Q: What is the target, and where does the binder sit?

A: It is a MarR family transcriptional regulator from Bacillales. The site spans helices, strands and loops, mixing nonpolar and charged side chains. Every structure and outcome here is computed, not measured.

Q: The target sequence is: MGGLSMNRREPVPPELYASLQDASRKLSTQTVFFHQAVAKSLGLNITDHKCLNIVLEMGRATAGQLAELTGLTTGAITSVINRLEKAGFVRRAKDPNDLRVVYVEPIPSNLQPLQDVFAPLGKAMAELYSRYSADELRLILDYLERSAHILARQTERLKG

The starting 64-residue minibinder is: SKEKERLKDELFRSLFSYIILKMFIEKYEKRGLKKSPNYKEAKKLAKKYWAEAEKLYTEVLKAN

Computed backbone of the complex, before any changes:
Amino acid sequence: MGGLSMNRREPVPPELYASLQDASRKLSTQTVFFHQAVAKSLGLNITDHKCLNIVLEMGRATAGQLAELTGLTTGAITSVINRLEKAGFVRRAKDPNDLRVVYVEPIPSNLQPLQDVFAPLGKAMAELYSRYSADELRLILDYLERSAHILARQTERLKG
Amino acid sequence: SKEKERLKDELFRSLFSYIILKMFIEKYEKRGLKKSPNYKEAKKLAKKYWAEAEKLYTEVLKAN
């Protein structure tokens, strides 16, 4: 089911197209910078942050999967997991179907450090949202969701 | 007011917690991991934080 069935039948004006693309690129850049700052404020080095993001994206991962995806040695991955576990971001859990398999998974009950970092951004975004009607916010939501799906498909295309 | 701003801060902490848990729940559902204790815990916490956010939202509207 497409969004609103309301298709835009006229071409987007070139100036508006260029403005949308420029704004999107700038937003993407700021998002990358923000996540780098998040890692730093949480006391995570670049490697720790990369591994945490992989675990969050996959829901859970083995040390072997982390080593493969990062190119790090198993010893380095063990050190990363130990730091993430000590910091309260992840825990080790055994696979009930094979007790030799140990997963690294996020700890949902330990959101406090993320709350401290992200809540001020959430408050600032809520102030921004208050400048729009609910119908306008629904349009923005539709745009964001469709944009994310397009980017995901384009990312997969480049992987082959 | 300071009380209204304090309530807003608490509201957005609860909303953020809910949003992250919802994303986590969705990834587990997509991967067929609904039987995981981690999934069940996230579902409980999401309900708790949503209820908290609804209460705080009402309090923010009444503040002043």
């Amino acid at each position: 089911m497409g969004g609103l069935s309301m298709n835009r039948r006229e071409p987007v004006p070139p100036e508006l197209y260029a403005s949308l693309q420029d704004a999107s690129r700038k937003l993407s850049t700021q998002t990358v910078f923000f996540h780098q700052a998040v890692a730093k404020s949480l006391g995570l080095n670049i490697t720790d942050h990369k591994c945490l993001n992989i675990v969050l994206e996959m829901g859970r991962a083995t040390a072997g999967q982390l080593a493969e995806l990062t190119g790090l040695t198993t010893g380095a991955i063990t050190s990363v997991i130990n730091r993430l576990e000590k910091a309260g971001f992840v825990r080790r859990a055994k696979d009930p179907n094979d007790l030799r398999v140990v997963y690294v998974e996020p700890i949902p009950s330990n959101l406090q450090p993320l709350q401290d970092v992200f809540a001020p951004l959430g408050k600032a975004m809520a102030e921004l949202y208050s400048r729009y009607s609910a119908d306008e916010l629904r349009l923005i939501l539709d745009y964001l969701e469709r944009s994310a799906h397009i980017l995901a498909r384009q990312t997969e295309r480049l992987k082959g | 007011s300071k009380e209204k701003e304090r309530l807003k801060d608490e509201l957005f902490r609860s909303l953020f917690s809910y949003i992250i848990l919802k994303m986590f729940i969705e990834k587990y559902e997509k991967r067929g991991l609904k039987k995981s204790p981690n999934y069940k815990e996230a579902k409980k916490l999401a309900k708790k934080y949503w209820a908290e956010a609804e209460k705080l939202y009402t309090e923010v509207l009444k503040a002043n």

How do they meet?

A: The binder's first helix runs from target Lys123, past Gln115, to Glu57. Its second helix lies against target Arg91, Pro108 and Ser109.

Q: Does binding get worse or better with Arg13His?

A: Worse, the predictions suggest. In the first helix, binder Arg13 forms a salt bridge with target Asp116 and rests against Ala119. Histidine cannot be placed reliably, but being shorter and mostly uncharged, it plausibly loses that bridge.

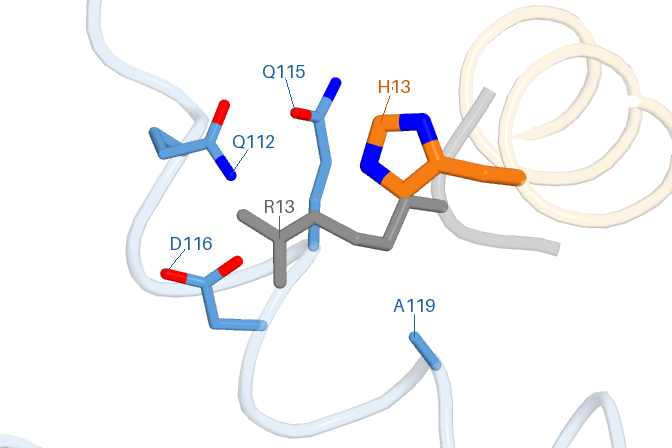
Arg13His, with the old side chain gray, the new one orange, and target Gln112, Gln115, Asp116 and Ala119 blue. Here and below, any dashes link polar atoms that lie close in one sampled model; the description keeps to bonds found in a majority of the models.

Q: If we swap in Ile20Leu, does the binder hold on any differently?

A: Not really, as modelled. This first-helix position goes from grazing target Leu111 to packing against it, and binder Arg31 gains a hydrogen bond to the target's Arg60 backbone. Neither brings a clear benefit, so isoleucine stays.

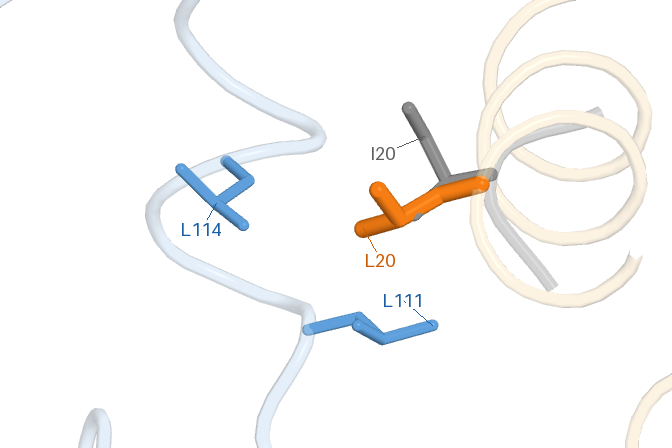
Ile20Leu beside target Leu111 and Leu114.

Q: Is binding preserved in the Phe12Thr mutant?

A: No, predicted binding is reduced. Binder Phe12, in the first helix, covers target Gly122, Lys123 and Ala126. Threonine's placement is uncertain, but it is probably too small to replace a ring lying over glycine and alanine.

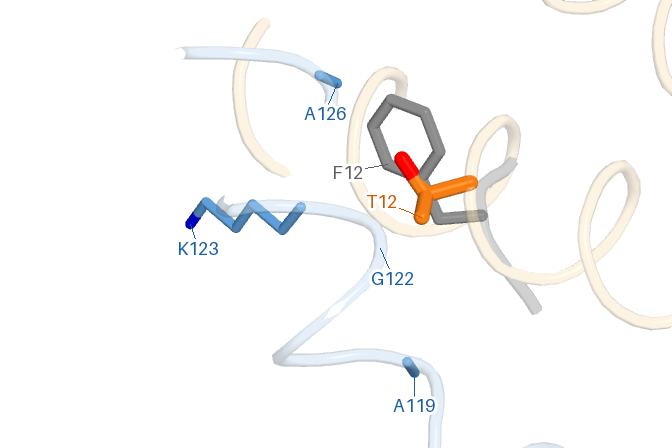
Phe12Thr with target Gly122, Lys123 and Ala126.

Q: Is Glu41Phe likely to strengthen binding?

A: No, it is predicted to weaken it. From the second helix, binder Glu41 makes a salt bridge to target Arg91 and a hydrogen bond to Ser109. Phenylalanine's side chain can make neither, though where it settles is unclear.

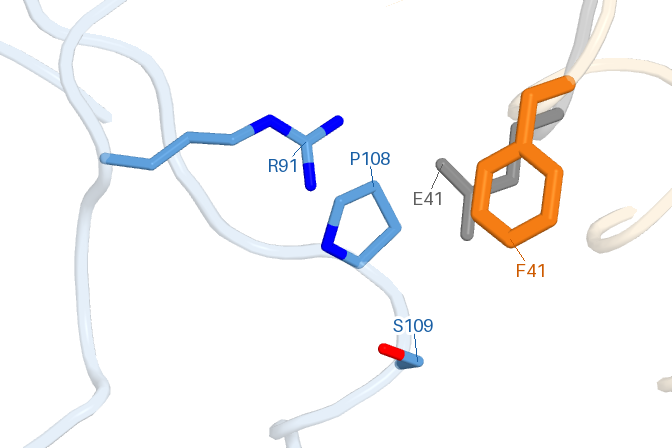
Glu41Phe near target Arg91, Pro108 and Ser109.

Q: What does Arg13Lys do to affinity?

A: It raises predicted affinity, replacing the start as the running best. Lysine keeps the bridge to target Asp116 and the Ala119 contact while adding packing against Gln115. Binder Lys8 also meets target Lys123. Given the histidine result, a flexible positive side chain seems to suit this spot.

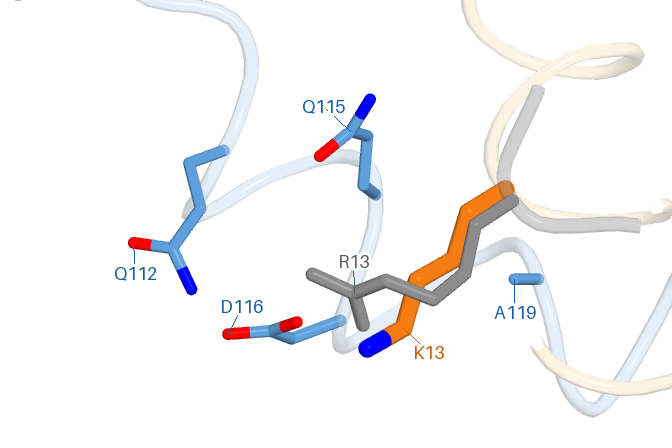
Arg13Lys with target Gln115, Asp116 and Ala119.

Q: Is binding worse or better with Phe24Leu?

A: Better, by prediction, and the edit is kept. This first-helix position still touches target Pro106 but trades Pro108 for Gly59, while binder Phe12 gains contact with target Ala119. The smaller nonpolar side chain may fit more comfortably here.

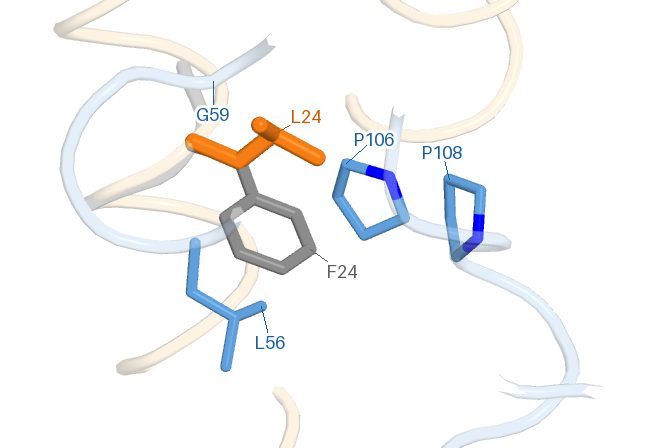
Phe24Leu among target Gly59, Pro106 and Pro108.

Q: Does Asn38Tyr change the binder's hold?

A: Yes, the modelled hold is far weaker. Binder Asn38, in the second helix, hydrogen-bonds to target Arg91 and the Pro106 backbone. Tyrosine lies against target Arg91, Glu105 and Pro108 but makes neither bond. Binder Glu41 also loses its bridge to target Arg91, though it gains a bond to the Ser109 backbone. Bulk apparently cannot replace this polar network.

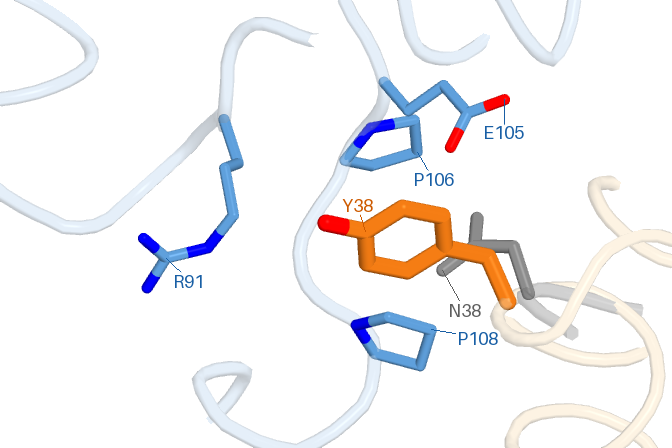
Asn38Tyr with target Arg91, Glu105, Pro106 and Pro108.

Q: Is binding preserved with Phe16Tyr + Met23Arg + Glu54Lys?

A: Preserved and improved in the predictions, so all three join the running best. In the first helix, binder Tyr16 retains the ring's contacts with target Leu114, Gln115 and Phe118. Binder Arg23 gives up methionine's packing against target Leu56 and just brushes the oppositely charged Glu57. Binder position 54, in the second helix, has no lasting target contact either way. These contacts don't explain the gain, and no single edit can be credited.

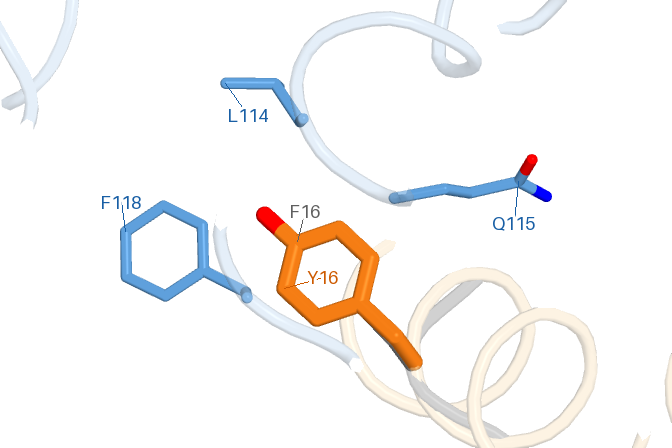
Phe16Tyr beside target Leu114, Gln115 and Phe118.

Q: Is Asp9Ser + Leu24Pro + Tyr28His likely to strengthen binding?

A: No, weaker binding is expected from these first-helix edits. Binder Ser9 loses the salt bridge to target Lys123 and only grazes Ala119. Binder His28 still touches target Gly59 but lacks tyrosine's hydrogen bonds to that backbone and to Glu105. Binder Pro24 trades target Pro106 for Leu56, and proline tends to disrupt helices. Any of these could contribute.

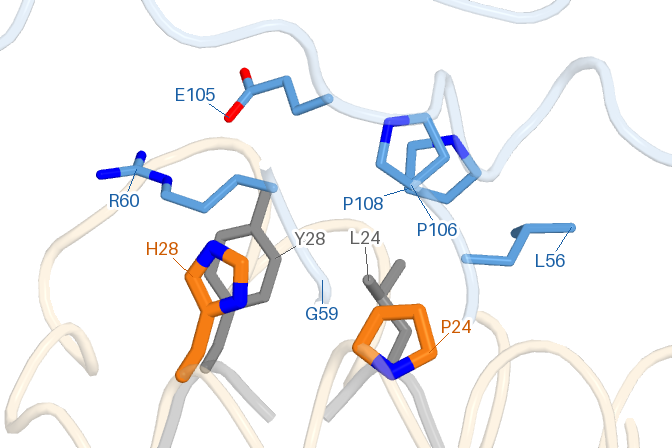
Leu24Pro + Tyr28His near target Leu56, Gly59, Glu105 and Pro106.

Q: What does Phe12Asn + Tyr16Phe + Asn38His do to affinity?

A: It greatly reduces computed affinity. Binder Asn12 contacts only target Lys123, bonding to its backbone, while binder Phe16 keeps tyrosine's contacts. Binder His38 bonds to target Glu105 instead of Arg91 and Pro106, and binder Lys13 loses its bridge to target Asp116. Earlier mutants point toward positions 12 and 38, but their shares cannot be separated.

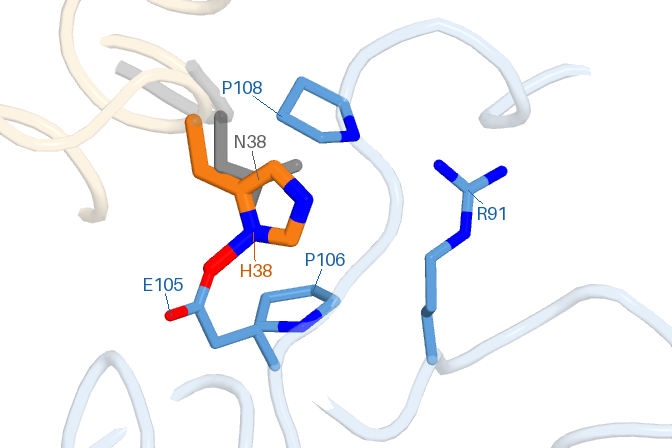
Asn38His with target Arg91, Glu105 and Pro106.

Q: Does binding get worse or better with Ser14Ala?

A: Most likely neither, going by the predictions. Neither residue makes steady target contact from this first-helix position, and serine stays.

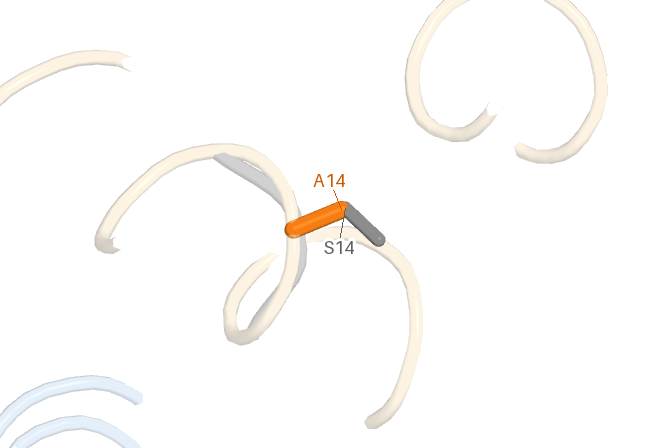
Ser14Ala, with no target residue close enough to draw.

Q: With Ser17Ala swapped in, does the binder hold on differently?

A: Yes, it is predicted to hold better, and becomes the running best. Serine's hydrogen bond to target Gln115 gives way to packing, and binder Lys13 gains a backbone hydrogen bond to that glutamine. Alanine may also steady the first helix, and a surface hydrogen bond is often worth little when water competes.

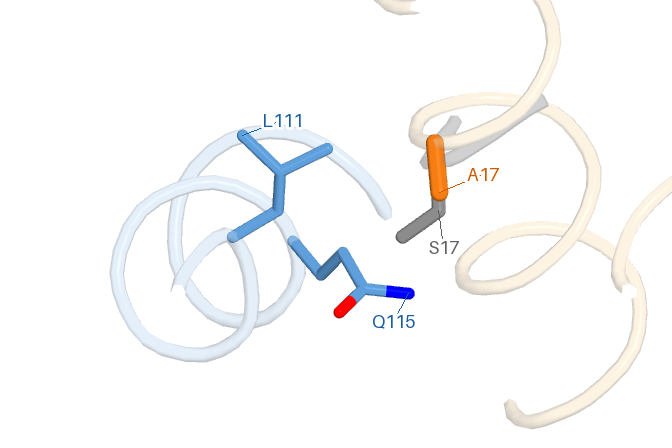
Ser17Ala beside target Leu111 and Gln115.

Q: Is binding preserved with Ser14Ala on this new background?

A: Yes, predicted binding is essentially preserved. Both residues now skim target Gln115, apparently too lightly to matter, and the edit is not kept.

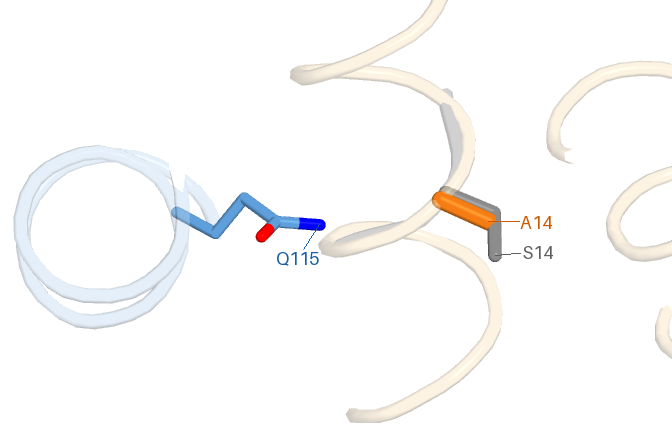
Ser14Ala near target Gln115.

Q: Is Ile20Val likely to strengthen binding?

A: No, it is modelled as neutral, so isoleucine remains. Both residues rest against target Leu111. Binder Tyr28 loses its bond to the target's Gly59 backbone, and binder Arg31 nears the similarly charged target Arg60, without evident cost.

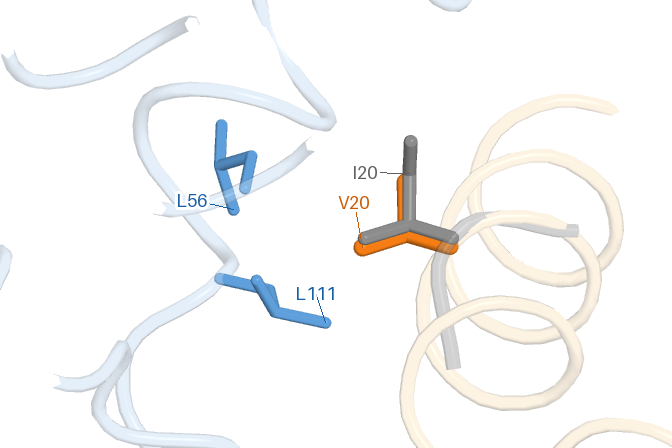
Ile20Val with target Leu56 and Leu111.

Q: What does Tyr28Arg do to affinity?

A: It sharply reduces predicted affinity. Arginine forms a salt bridge with target Glu105, but loses tyrosine's packing and backbone bond at target Gly59 and approaches the positive Arg60. Lost fit and repulsion probably outweigh the bridge.

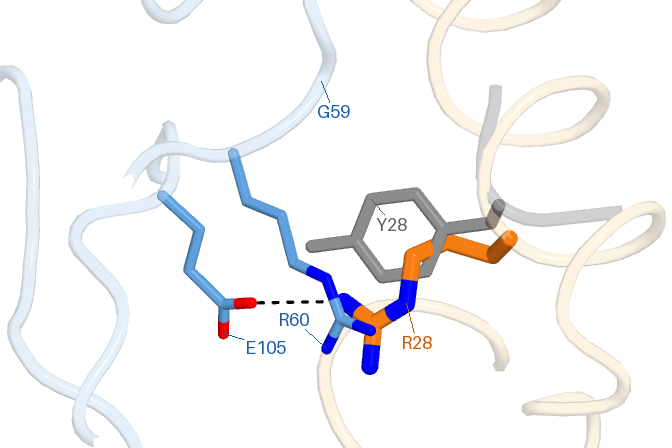
Tyr28Arg among target Gly59, Arg60 and Glu105.

Q: Is binding worse or better with Leu33Arg?

A: Worse, as predicted by the modelling. Binder Leu33, in the loop between the helices, leans on target Arg60. Arginine reaches target Asp95 for a salt bridge, but both it and binder Arg31 sit near target Arg60, likely crowding positive charges together.

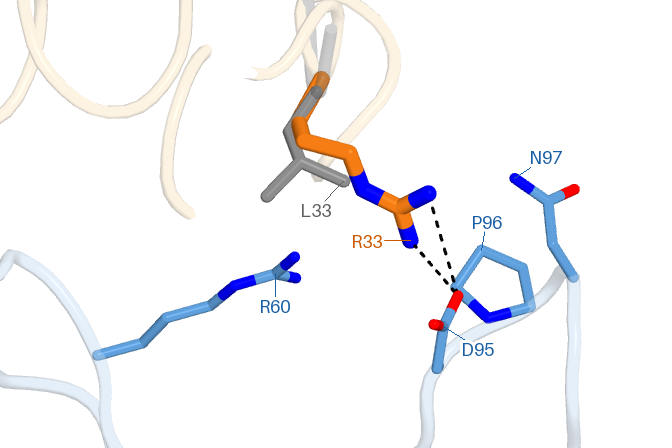
Leu33Arg near target Arg60 and Asp95.

Q: Which design is best overall?

A: The one carrying Arg13Lys + Phe16Tyr + Ser17Ala + Met23Arg + Phe24Leu + Glu54Lys. It is predicted to be far better than the start, with a confidently modelled interface in which binder Arg23 now forms a salt bridge with target Glu57.

Its sequence is: SKEKERLKDELFKSLYAYIILKRLIEKYEKRGLKKSPNYKEAKKLAKKYWAEAKKLYTEVLKAN

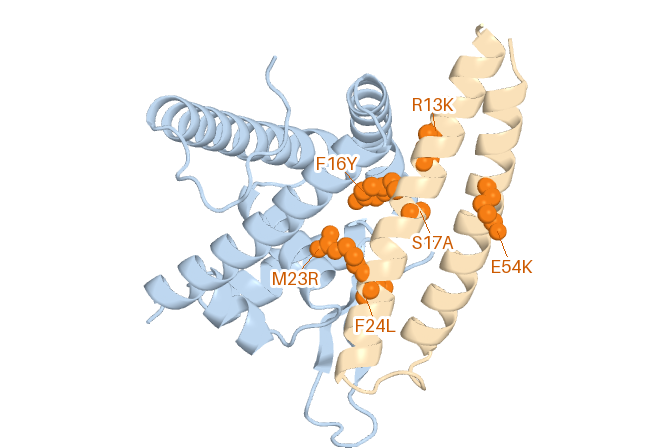
The final complex, with the target pale blue, the binder pale orange and side chains changed from the start as orange spheres.

Q: So what does this target want from a binder?

A: Along the binder's first helix, the predictions favor phenylalanine at 12 over target Gly122 and Ala126, lysine at 13 beside target Asp116, and alanine at 17 against target Gln115. They also favor leucine at 24 on target Pro106 and tyrosine at 28 between target Gly59 and Glu105. In the second helix, they favor binder Asn38 and Glu41 as polar partners for target Arg91.

Either aromatic ring tried at binder position 16 covers target Leu114 and Phe118. Binder position 20 tolerates similar branched nonpolar residues, and 14 takes serine or alanine.

The predictions argue against shrinking binder Phe12, putting bulky rings into the polar network around target Arg91, or adding positive charge near target Arg60, even when that brings a new salt bridge.